# Side-chain edits in a minibinder for a MerR-type helix-turn-helix protein

A phenylalanine at the end of a helix, just before a short loop, marks the binding site on this target, an HTH MerR-type domain-containing protein from the Terrabacteria group. Other aromatic, aliphatic and charged side chains surround it. All structures here were computed, and each effect reflects how a predicted interface scored, not a measurement.

Target sequence: MKTYSIRELSELFALPASTLRYYEEVGLLTDIKRDGKHRVYEECHFHRLKALCCFKETGMSIAQLQTFFSYEKDTNKNEEMVELLAEHTEKVSAQIENLQKNMQHVQRKLAFYQDICQAKQAQQPLPEWDEYRDKVFPRI

Starting binder, 69 residues: SLLSDDDDSEEADEKVVAWGATVSLDMLAFVVQRAERNLGGRVSRRKLERFQRAYRVKAAIEAAEQQQQ

Backbone model:
């Protein structure tokens, strides 16, 4: 069975050890064994911490994560879990759409300044921003 | 420790590669991606390169195992 010290998990996840202790304190990591004074994390904690990081990165608060894991433990809360995850999915979809809009702006600027550099090298009239302002690029 | 950055030695690199063999390629990708996002903060370029090496070694092992099937 693969086990990890708090130091090893901290390094693998690029998280402070204090954050790992906090997650235990607030019930996001549970059933952590001890060998003397030292915490012993197992593969299940590794996978749980990965899930925690993914949900936090997409905008779940600590309170929402506590609710998520409380629903996970309770077989009578499956419908509430579906609602929680559906709402979060909509939030993440909105984030993806906003990033794609911001990428369009970056791509317009890139194309504009690339063409400026080419025009200067060719000693030709410089392009104007007006022709790039509403340009649409393929989505990634 | 397994992942300490106390030593520039080849020994530290080999420990991370050995650990990488015990986890899935998907989990190694996750660890590499987190290290990339934290480069210059909590993760040194050296630690990032160790995780990247572990990923490449694991991927090569899996590719070789597929050829032997």
């Amino acid at each position: 069975m693969k086990t990890y010290s708090i130091r090893e998990l901290s390094e693998l996840f690029a998280l402070p050890a204090s954050t790992l202790r906090y997650y235990e304190e607030v019930g996001l990591l549970t059933d952590i064994k001890r060998d003397g004074k030292h915490r012993v994390y197992e593969e299940c904690h590794f996978h749980r911490l990965k899930a925690l990081c993914c949900f936090k990165e997409t905008g779940m608060s600590i309170a929402q994560l506590q609710t998520f894991f409380s629903y996970e433990k309770d077989t009578n809360k499956n419908e509430e879990m579906v609602e929680l995850l559906a709402e979060h999915t909509e939030k993440v979809s909105a984030q993806i759409e906003n990033l794609q809009k911001n990428m369009q702006h970056v791509q317009r600027k890139l194309a504009f300044y690339q063409d400026i550099c080419q025009a200067k090298q060719a000693q030709q009239p410089l392009p104007e921003w007006d022709e790039y302002r509403d340009k649409v690029f393929p989505r990634i | 420790s397994l992942l300490s950055d106390d030593d520039d030695s080849e020994e530290a690199d080999e420990k991370v590669v050995a650990w990488g063999a015990t986890v899935s390629l998907d989990m190694l990708a996750f660890v590499v991606q987190r290290a990339e996002r934290n480069l210059g903060g909590r993760v040194s370029r050296r630690k990032l390169e160790r995780f990247q090496r572990a990923y490449r070694v694991k991927a090569a092992i899996e590719a070789a195992e597929q050829q032997q099937q």

Every edit was made in the binder, and each design was built on and compared with the reference, the best design up to that point.

## 1. Asparagine 38 to leucine

Changing asparagine 38 to leucine gave a design that scored below the reference. In the binder's second helix, Asn38 had rested against target Ala14, whereas leucine only grazed Ala14 and Phe13. Binder Trp19 also lost its hydrogen bond to target Tyr4. The branched side chain may have fitted this loop edge poorly, and asparagine was retained.

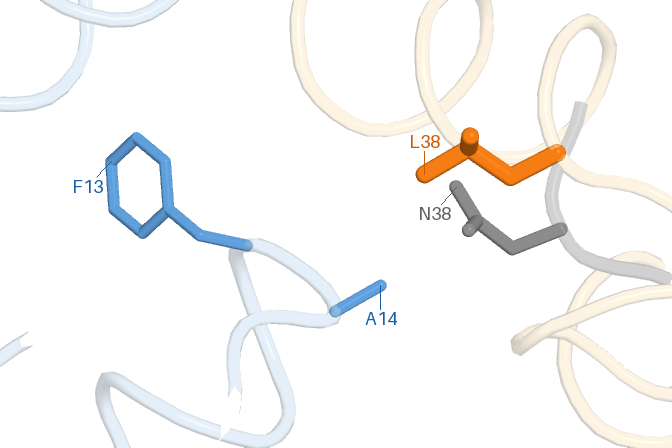
Asparagine 38 to leucine near target Phe13 and Ala14, with the old side chain gray, the new one orange and target residues blue. Only one of the repeated predictions is pictured each time, with dashes for its possible hydrogen bonds; the text counts only contacts that most of the models share.

## 2. Arginine 34 to asparagine

With arginine 34 changed to asparagine, the design came out behind in the prediction. From the second helix, Arg34 had lain against target Phe13 and Cys53, hydrogen-bonded to the Phe13 backbone and formed a salt bridge with Glu57. Asparagine merely brushed target Leu12, Phe13 and Ala14. Short and neutral, it probably could replace neither the reach nor the charge of arginine, which stayed.

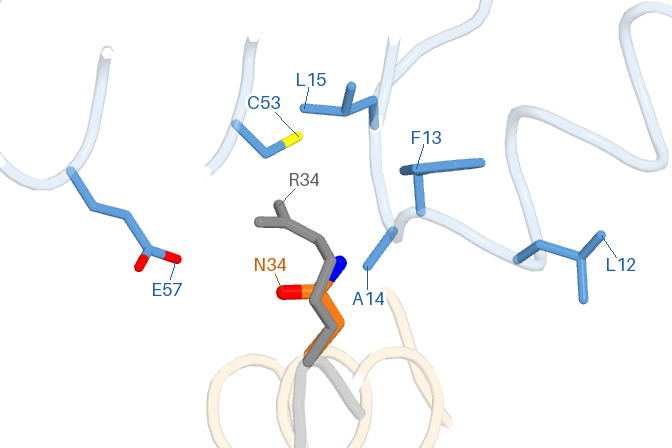
Arginine 34 to asparagine, with target Leu12, Phe13, Ala14, Cys53 and Glu57.

## 3. Valine 23 to methionine

The edit of valine 23 to methionine scored above the reference. In the loop between the binder's first two helices, valine had scarcely reached target Tyr4, but methionine packed against target Phe46. Binder Phe30 also gained contact with Phe46, and Val31 with target Leu12, although Trp19 lost its Phe46 contact and its hydrogen bond to Tyr4. The longer, flexible side chain plausibly filled this hydrophobic patch better. This design became the reference.

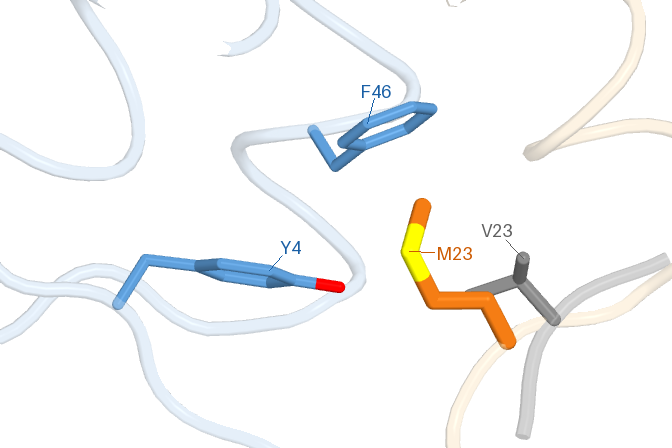
Valine 23 to methionine, with target Tyr4 and Phe46.

## 4. Edits at positions 22, 23, 38 and 58

A design combining threonine 22 to serine, methionine 23 to asparagine, asparagine 38 to phenylalanine and lysine 58 to arginine came out behind in the prediction. Ser22, in the first helix, loosened threonine's contact with target Lys2, and Asn23 gave up methionine's packing on target Phe46. Position 38 still met target Ala14, while position 58, in the third helix, had no consistent contact in either form. Lost nonpolar packing was a possible cause, but no single edit could be blamed. The set was dropped.

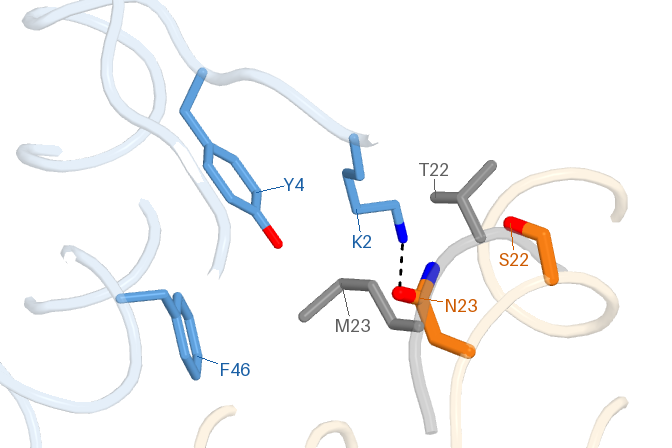
Methionine 23 to asparagine and threonine 22 to serine, with target Lys2, Tyr4 and Phe46.

## 5. Asparagine 38 to phenylalanine

On its own, asparagine 38 to phenylalanine came out ahead in the prediction. Both side chains packed on target Ala14, and the gains appeared at the binder's N-terminus, where Ser1 met target Arg7 and Leu3 met Glu8 and Leu12. A flat ring may have covered the loop better than asparagine or leucine, though the local contacts did not establish this. Phe38 was carried forward, and the result suggested that the deficit of design 4 lay among its other edits.

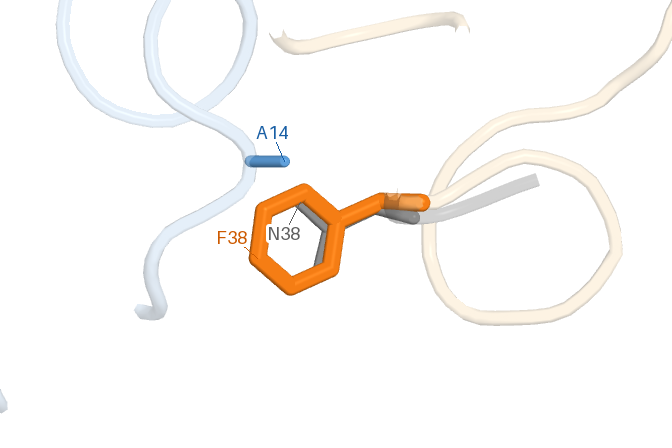
Asparagine 38 to phenylalanine, with target Ala14.

## 6. Leucine 3 to arginine

Leucine 3 to arginine scored below the reference. In the N-terminal loop, Leu3 had nestled among target Glu8, Glu11 and Leu12. Arginine found no lasting partner despite those glutamates, and binder Ser1 parted from target Arg7. Leucine's fit apparently mattered more than a complementary charge, and it was kept.

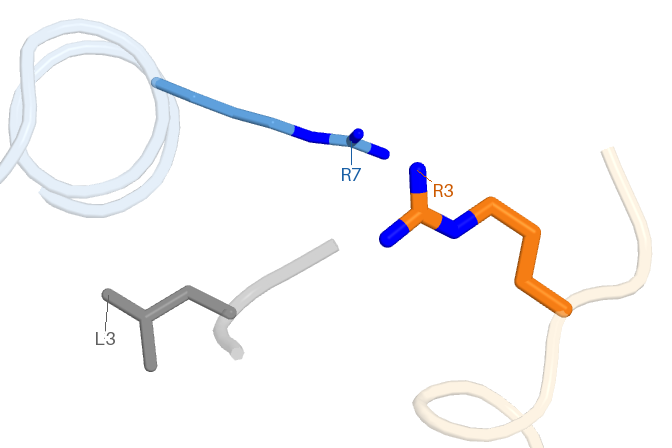
Leucine 3 to arginine near target Arg7, with the old binder laid onto the new pose.

## 7. Arginine 42 to asparagine

The change of arginine 42 to asparagine left the design far behind in the prediction. From the loop after the second helix, the reference's Arg42 had packed on target Ala14 and Pro16 and hydrogen-bonded to the Ala14 backbone. Asparagine hardly reached Ala14, and the distant binder residues Thr22 and Met23 lost interactions with target Lys2. It was probably too short to secure this end of the interface and was discarded.

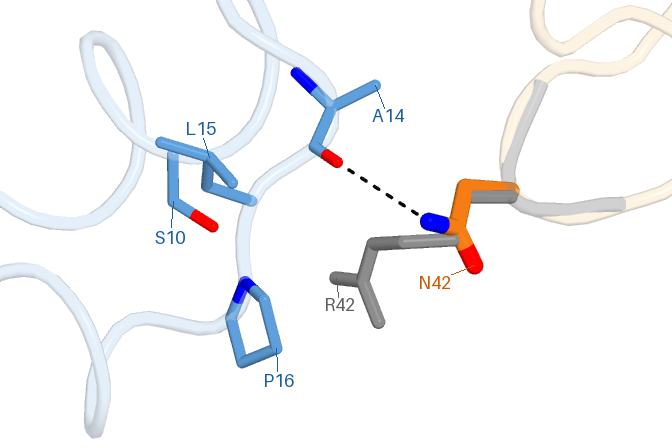
Arginine 42 to asparagine, with target Ser10, Ala14, Leu15 and Pro16.

## 8. Methionine 27 to aspartate

Methionine 27 to aspartate produced a design scoring below the reference. In the second helix, Met27 had spread across target Glu43, Phe46 and His47. Aspartate kept the Phe46 contact and formed a hydrogen bond with His47 and a salt bridge with target Lys50, but binder Met23 came away from target Lys2 and Leu12. The polar bonds may not have repaid the lost packing and the cost of stripping water from a carboxylate. Methionine remained.

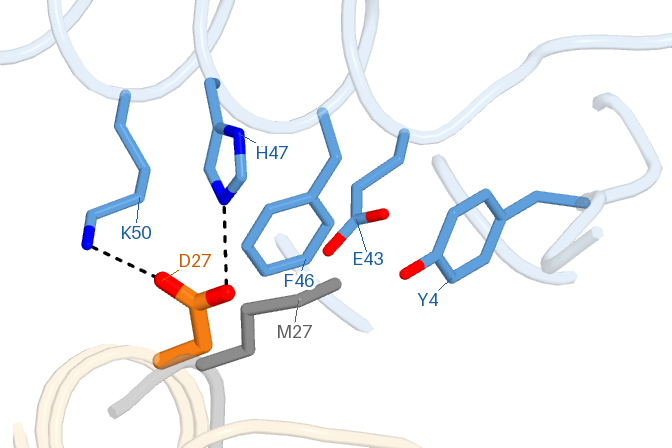
Methionine 27 to aspartate, with target Tyr4, Glu43, Phe46, His47 and Lys50.

## 9. Valine 31 to isoleucine

With valine 31 changed to isoleucine, the design scored far below the reference. Both residues packed from the second helix onto target Leu12 and Phe46. Nearby, binder Trp19 regained its hydrogen bond to target Tyr4, while Met23 lost target Lys2 and Leu12. The extra carbon may have crowded a snug spot, although the contacts did not explain so large a drop. Valine was retained.

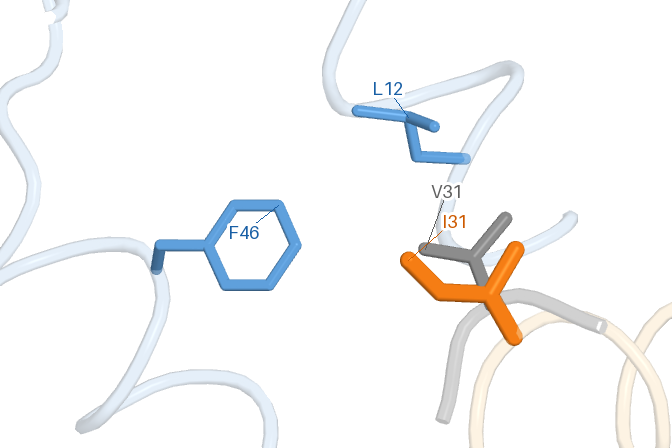
Valine 31 to isoleucine, with target Leu12 and Phe46.

## 10. Arginine 42 to tryptophan

Arginine 42 to tryptophan came out far behind in the prediction. Tryptophan preserved the packing on target Ala14 and Pro16 but not the hydrogen bond to the Ala14 backbone, and binder Trp19 separated from target Lys2 and Tyr4. Bulk alone seemed unable to stand in for arginine's charged, hydrogen-donating tip. The reference stood.

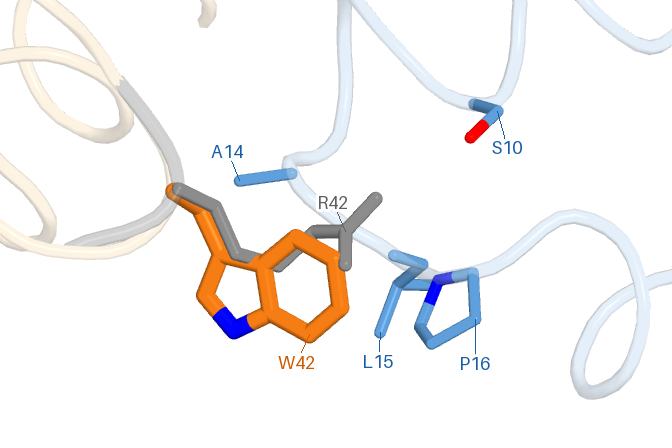
Arginine 42 to tryptophan, with target Ser10, Ala14, Leu15 and Pro16.

## 11. Aspartate 26 to asparagine

The design carrying aspartate 26 to asparagine scored far below the reference. Asp26, in the second helix, had formed a salt bridge with target Lys50. The variant could not be placed on the target reliably, so its contacts were unknown. Because the two side chains are nearly the same shape, the missing negative charge was the likely cause. Aspartate stayed.

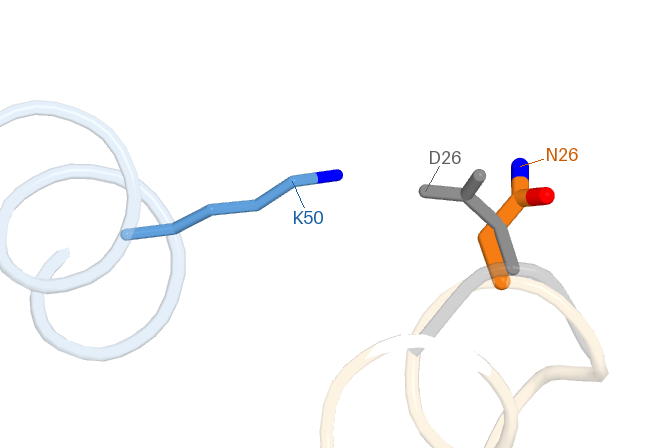
Aspartate 26 to asparagine near target Lys50, with the variant laid onto the earlier design's pose.

## 12. Phenylalanine 51 to histidine

Changing phenylalanine 51 to histidine put the design far behind in the prediction. Phe51 had pressed on target Leu12 from the third helix, whereas histidine only skimmed Leu12 and Glu11. Binder Ser1 and Leu3 also lost contact with target Arg7 and Glu8, respectively. A smaller, more polar ring was presumably a poor cover for leucine, and the edit was dropped.

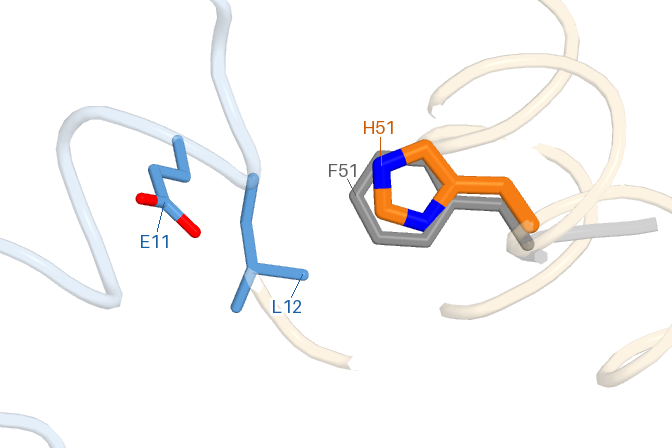
Phenylalanine 51 to histidine, with target Glu11 and Leu12.

## 13. Leucine 3 to isoleucine

Leucine 3 to isoleucine scored below the reference. Like arginine before it, isoleucine failed to keep leucine's contacts with target Glu8, Glu11 and Leu12. Since the two isomers differ only in where they branch, this position appeared to depend on shape and not just hydrophobicity. Leucine again remained.

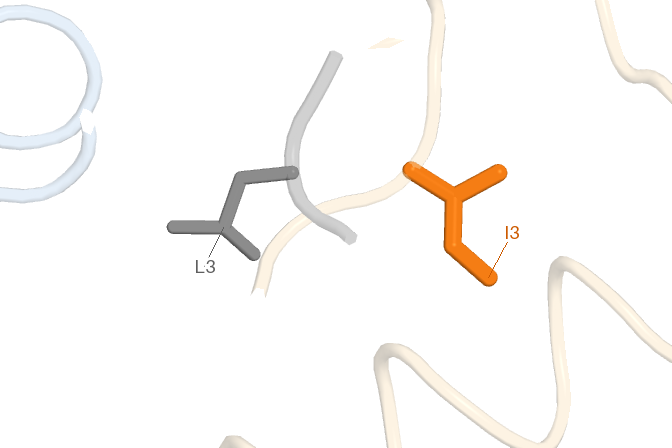
Leucine 3 to isoleucine, with the old binder laid onto the new pose and no target residue close enough to be drawn.

## 14. Arginine 42 to isoleucine

For arginine 42 to isoleucine, the score fell far below that of the reference. Isoleucine still lay against target Ala14 but lost Pro16 and the backbone hydrogen bond. Asparagine, tryptophan and isoleucine all lacked that bond and the positive charge, so either or both may have been what mattered. Arg42 was kept.

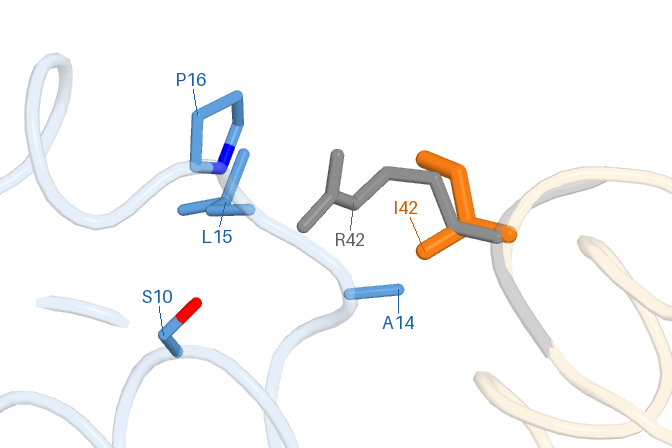
Arginine 42 to isoleucine, with target Ser10, Ala14, Leu15 and Pro16.

## 15. Edits at positions 16, 20, 24 and 30

Together, valine 16 to isoleucine, glycine 20 to leucine, serine 24 to proline and phenylalanine 30 to tyrosine came out ahead in the prediction. In the first helix, position 16 still had no regular target contact, while Leu20 came just within reach of target Leu12. Pro24, in the following loop, newly brushed target Glu43. In the second helix, Tyr30 kept phenylalanine's packing on target Phe13, Phe46 and Lys50. Binder Trp19 gained a backbone hydrogen bond to target Lys2 but left Leu12, and Met23 left Phe46.

Replacing a helical glycine and placing proline in a loop could both have steadied the binder, but no edit was isolated. All four entered the new reference.

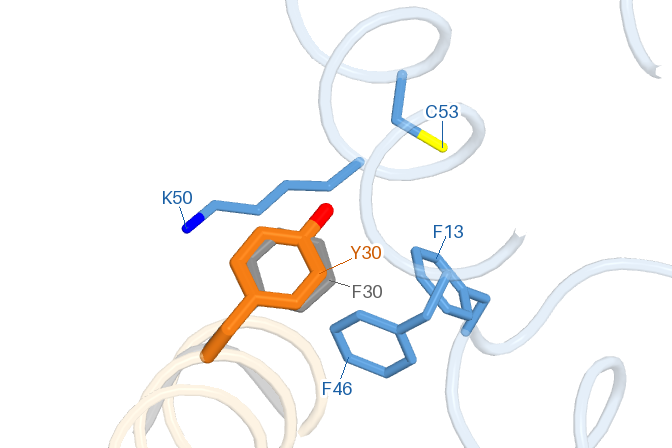
Phenylalanine 30 to tyrosine, with target Phe13, Phe46, Lys50 and Cys53.

## 16. Edits at positions 20, 30, 34 and 42

The combination of leucine 20 to asparagine, tyrosine 30 to glutamate, arginine 34 to alanine and arginine 42 to lysine scored far below the reference. No dependable binding arrangement was predicted. The edits had removed the leucine near target Leu12, the ring on target Phe13 and Phe46, and the arginines bonded to the Phe13 and Ala14 backbone. Any of these losses might have contributed, so whether lysine alone could serve at position 42 remained open. None was adopted.

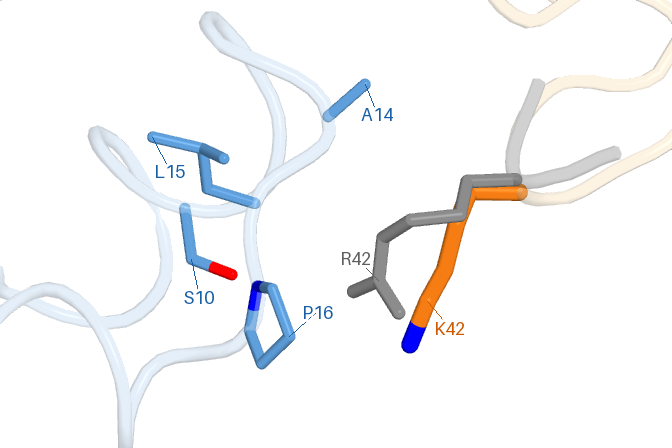
Arginine 42 to lysine near target Ser10, Ala14, Leu15 and Pro16, with the variant laid onto the earlier design's pose.

## 17. Lysine 47 to tyrosine

Lysine 47 to tyrosine came out behind in the prediction. In the third helix, Lys47 had formed a salt bridge with target Glu11, and tyrosine instead hydrogen-bonded to that residue's backbone. Binder Ser1 gained a hydrogen bond to Glu11, while Leu3 lost target Glu8. The neutral bonds seemingly did not make up for the charge pair, and lysine was retained.

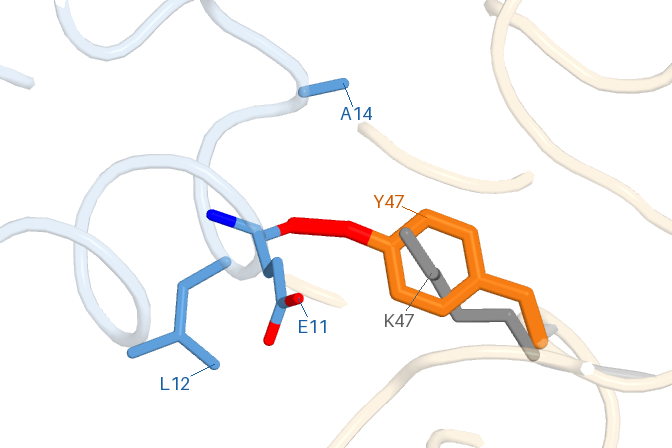
Lysine 47 to tyrosine, with target Glu11, Leu12 and Ala14.

## The final design

Design 15 was the best overall, scoring far above the starting binder with a confidently predicted interface. It carried Met23 from design 3, Phe38 from design 5, and its own Ile16, Leu20, Pro24 and Tyr30.

Final sequence: SLLSDDDDSEEADEKIVAWLATMPLDMLAYVVQRAERFLGGRVSRRKLERFQRAYRVKAAIEAAEQQQQ

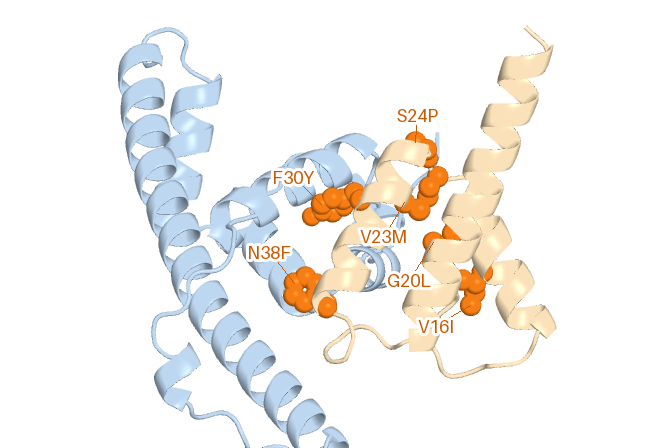
The whole final complex, with the target pale blue, the binder pale orange and the side chains that differ from the start as orange spheres.

## What the predictions favored for this target

The predictions favored close nonpolar packing over target Tyr4, Leu12, Phe13 and Phe46. The binder supplied it with methionines at 23 and 27, an aromatic ring at 30, a compact valine at 31 and phenylalanine at 51, supported by Trp19, which was never varied. At the margins, leucine suited position 3, and phenylalanine at 38 covered target Ala14.

Around this patch, the predictions favored charged side chains. Binder Arg34 and Arg42 both bonded to the target backbone, at Phe13 and Ala14, and Arg34 also paired with target Glu57. Binder Lys47 paired with target Glu11, and Asp26 had paired with target Lys50 when it was tested, although that bridge was not among the final contacts.

The changes to avoid were neutral replacements for those charges, polar residues at 27 or 51, and aliphatic swaps that altered the shape at 3 or 31. A new hydrogen bond or salt bridge did not guarantee a better prediction when it displaced an existing interaction.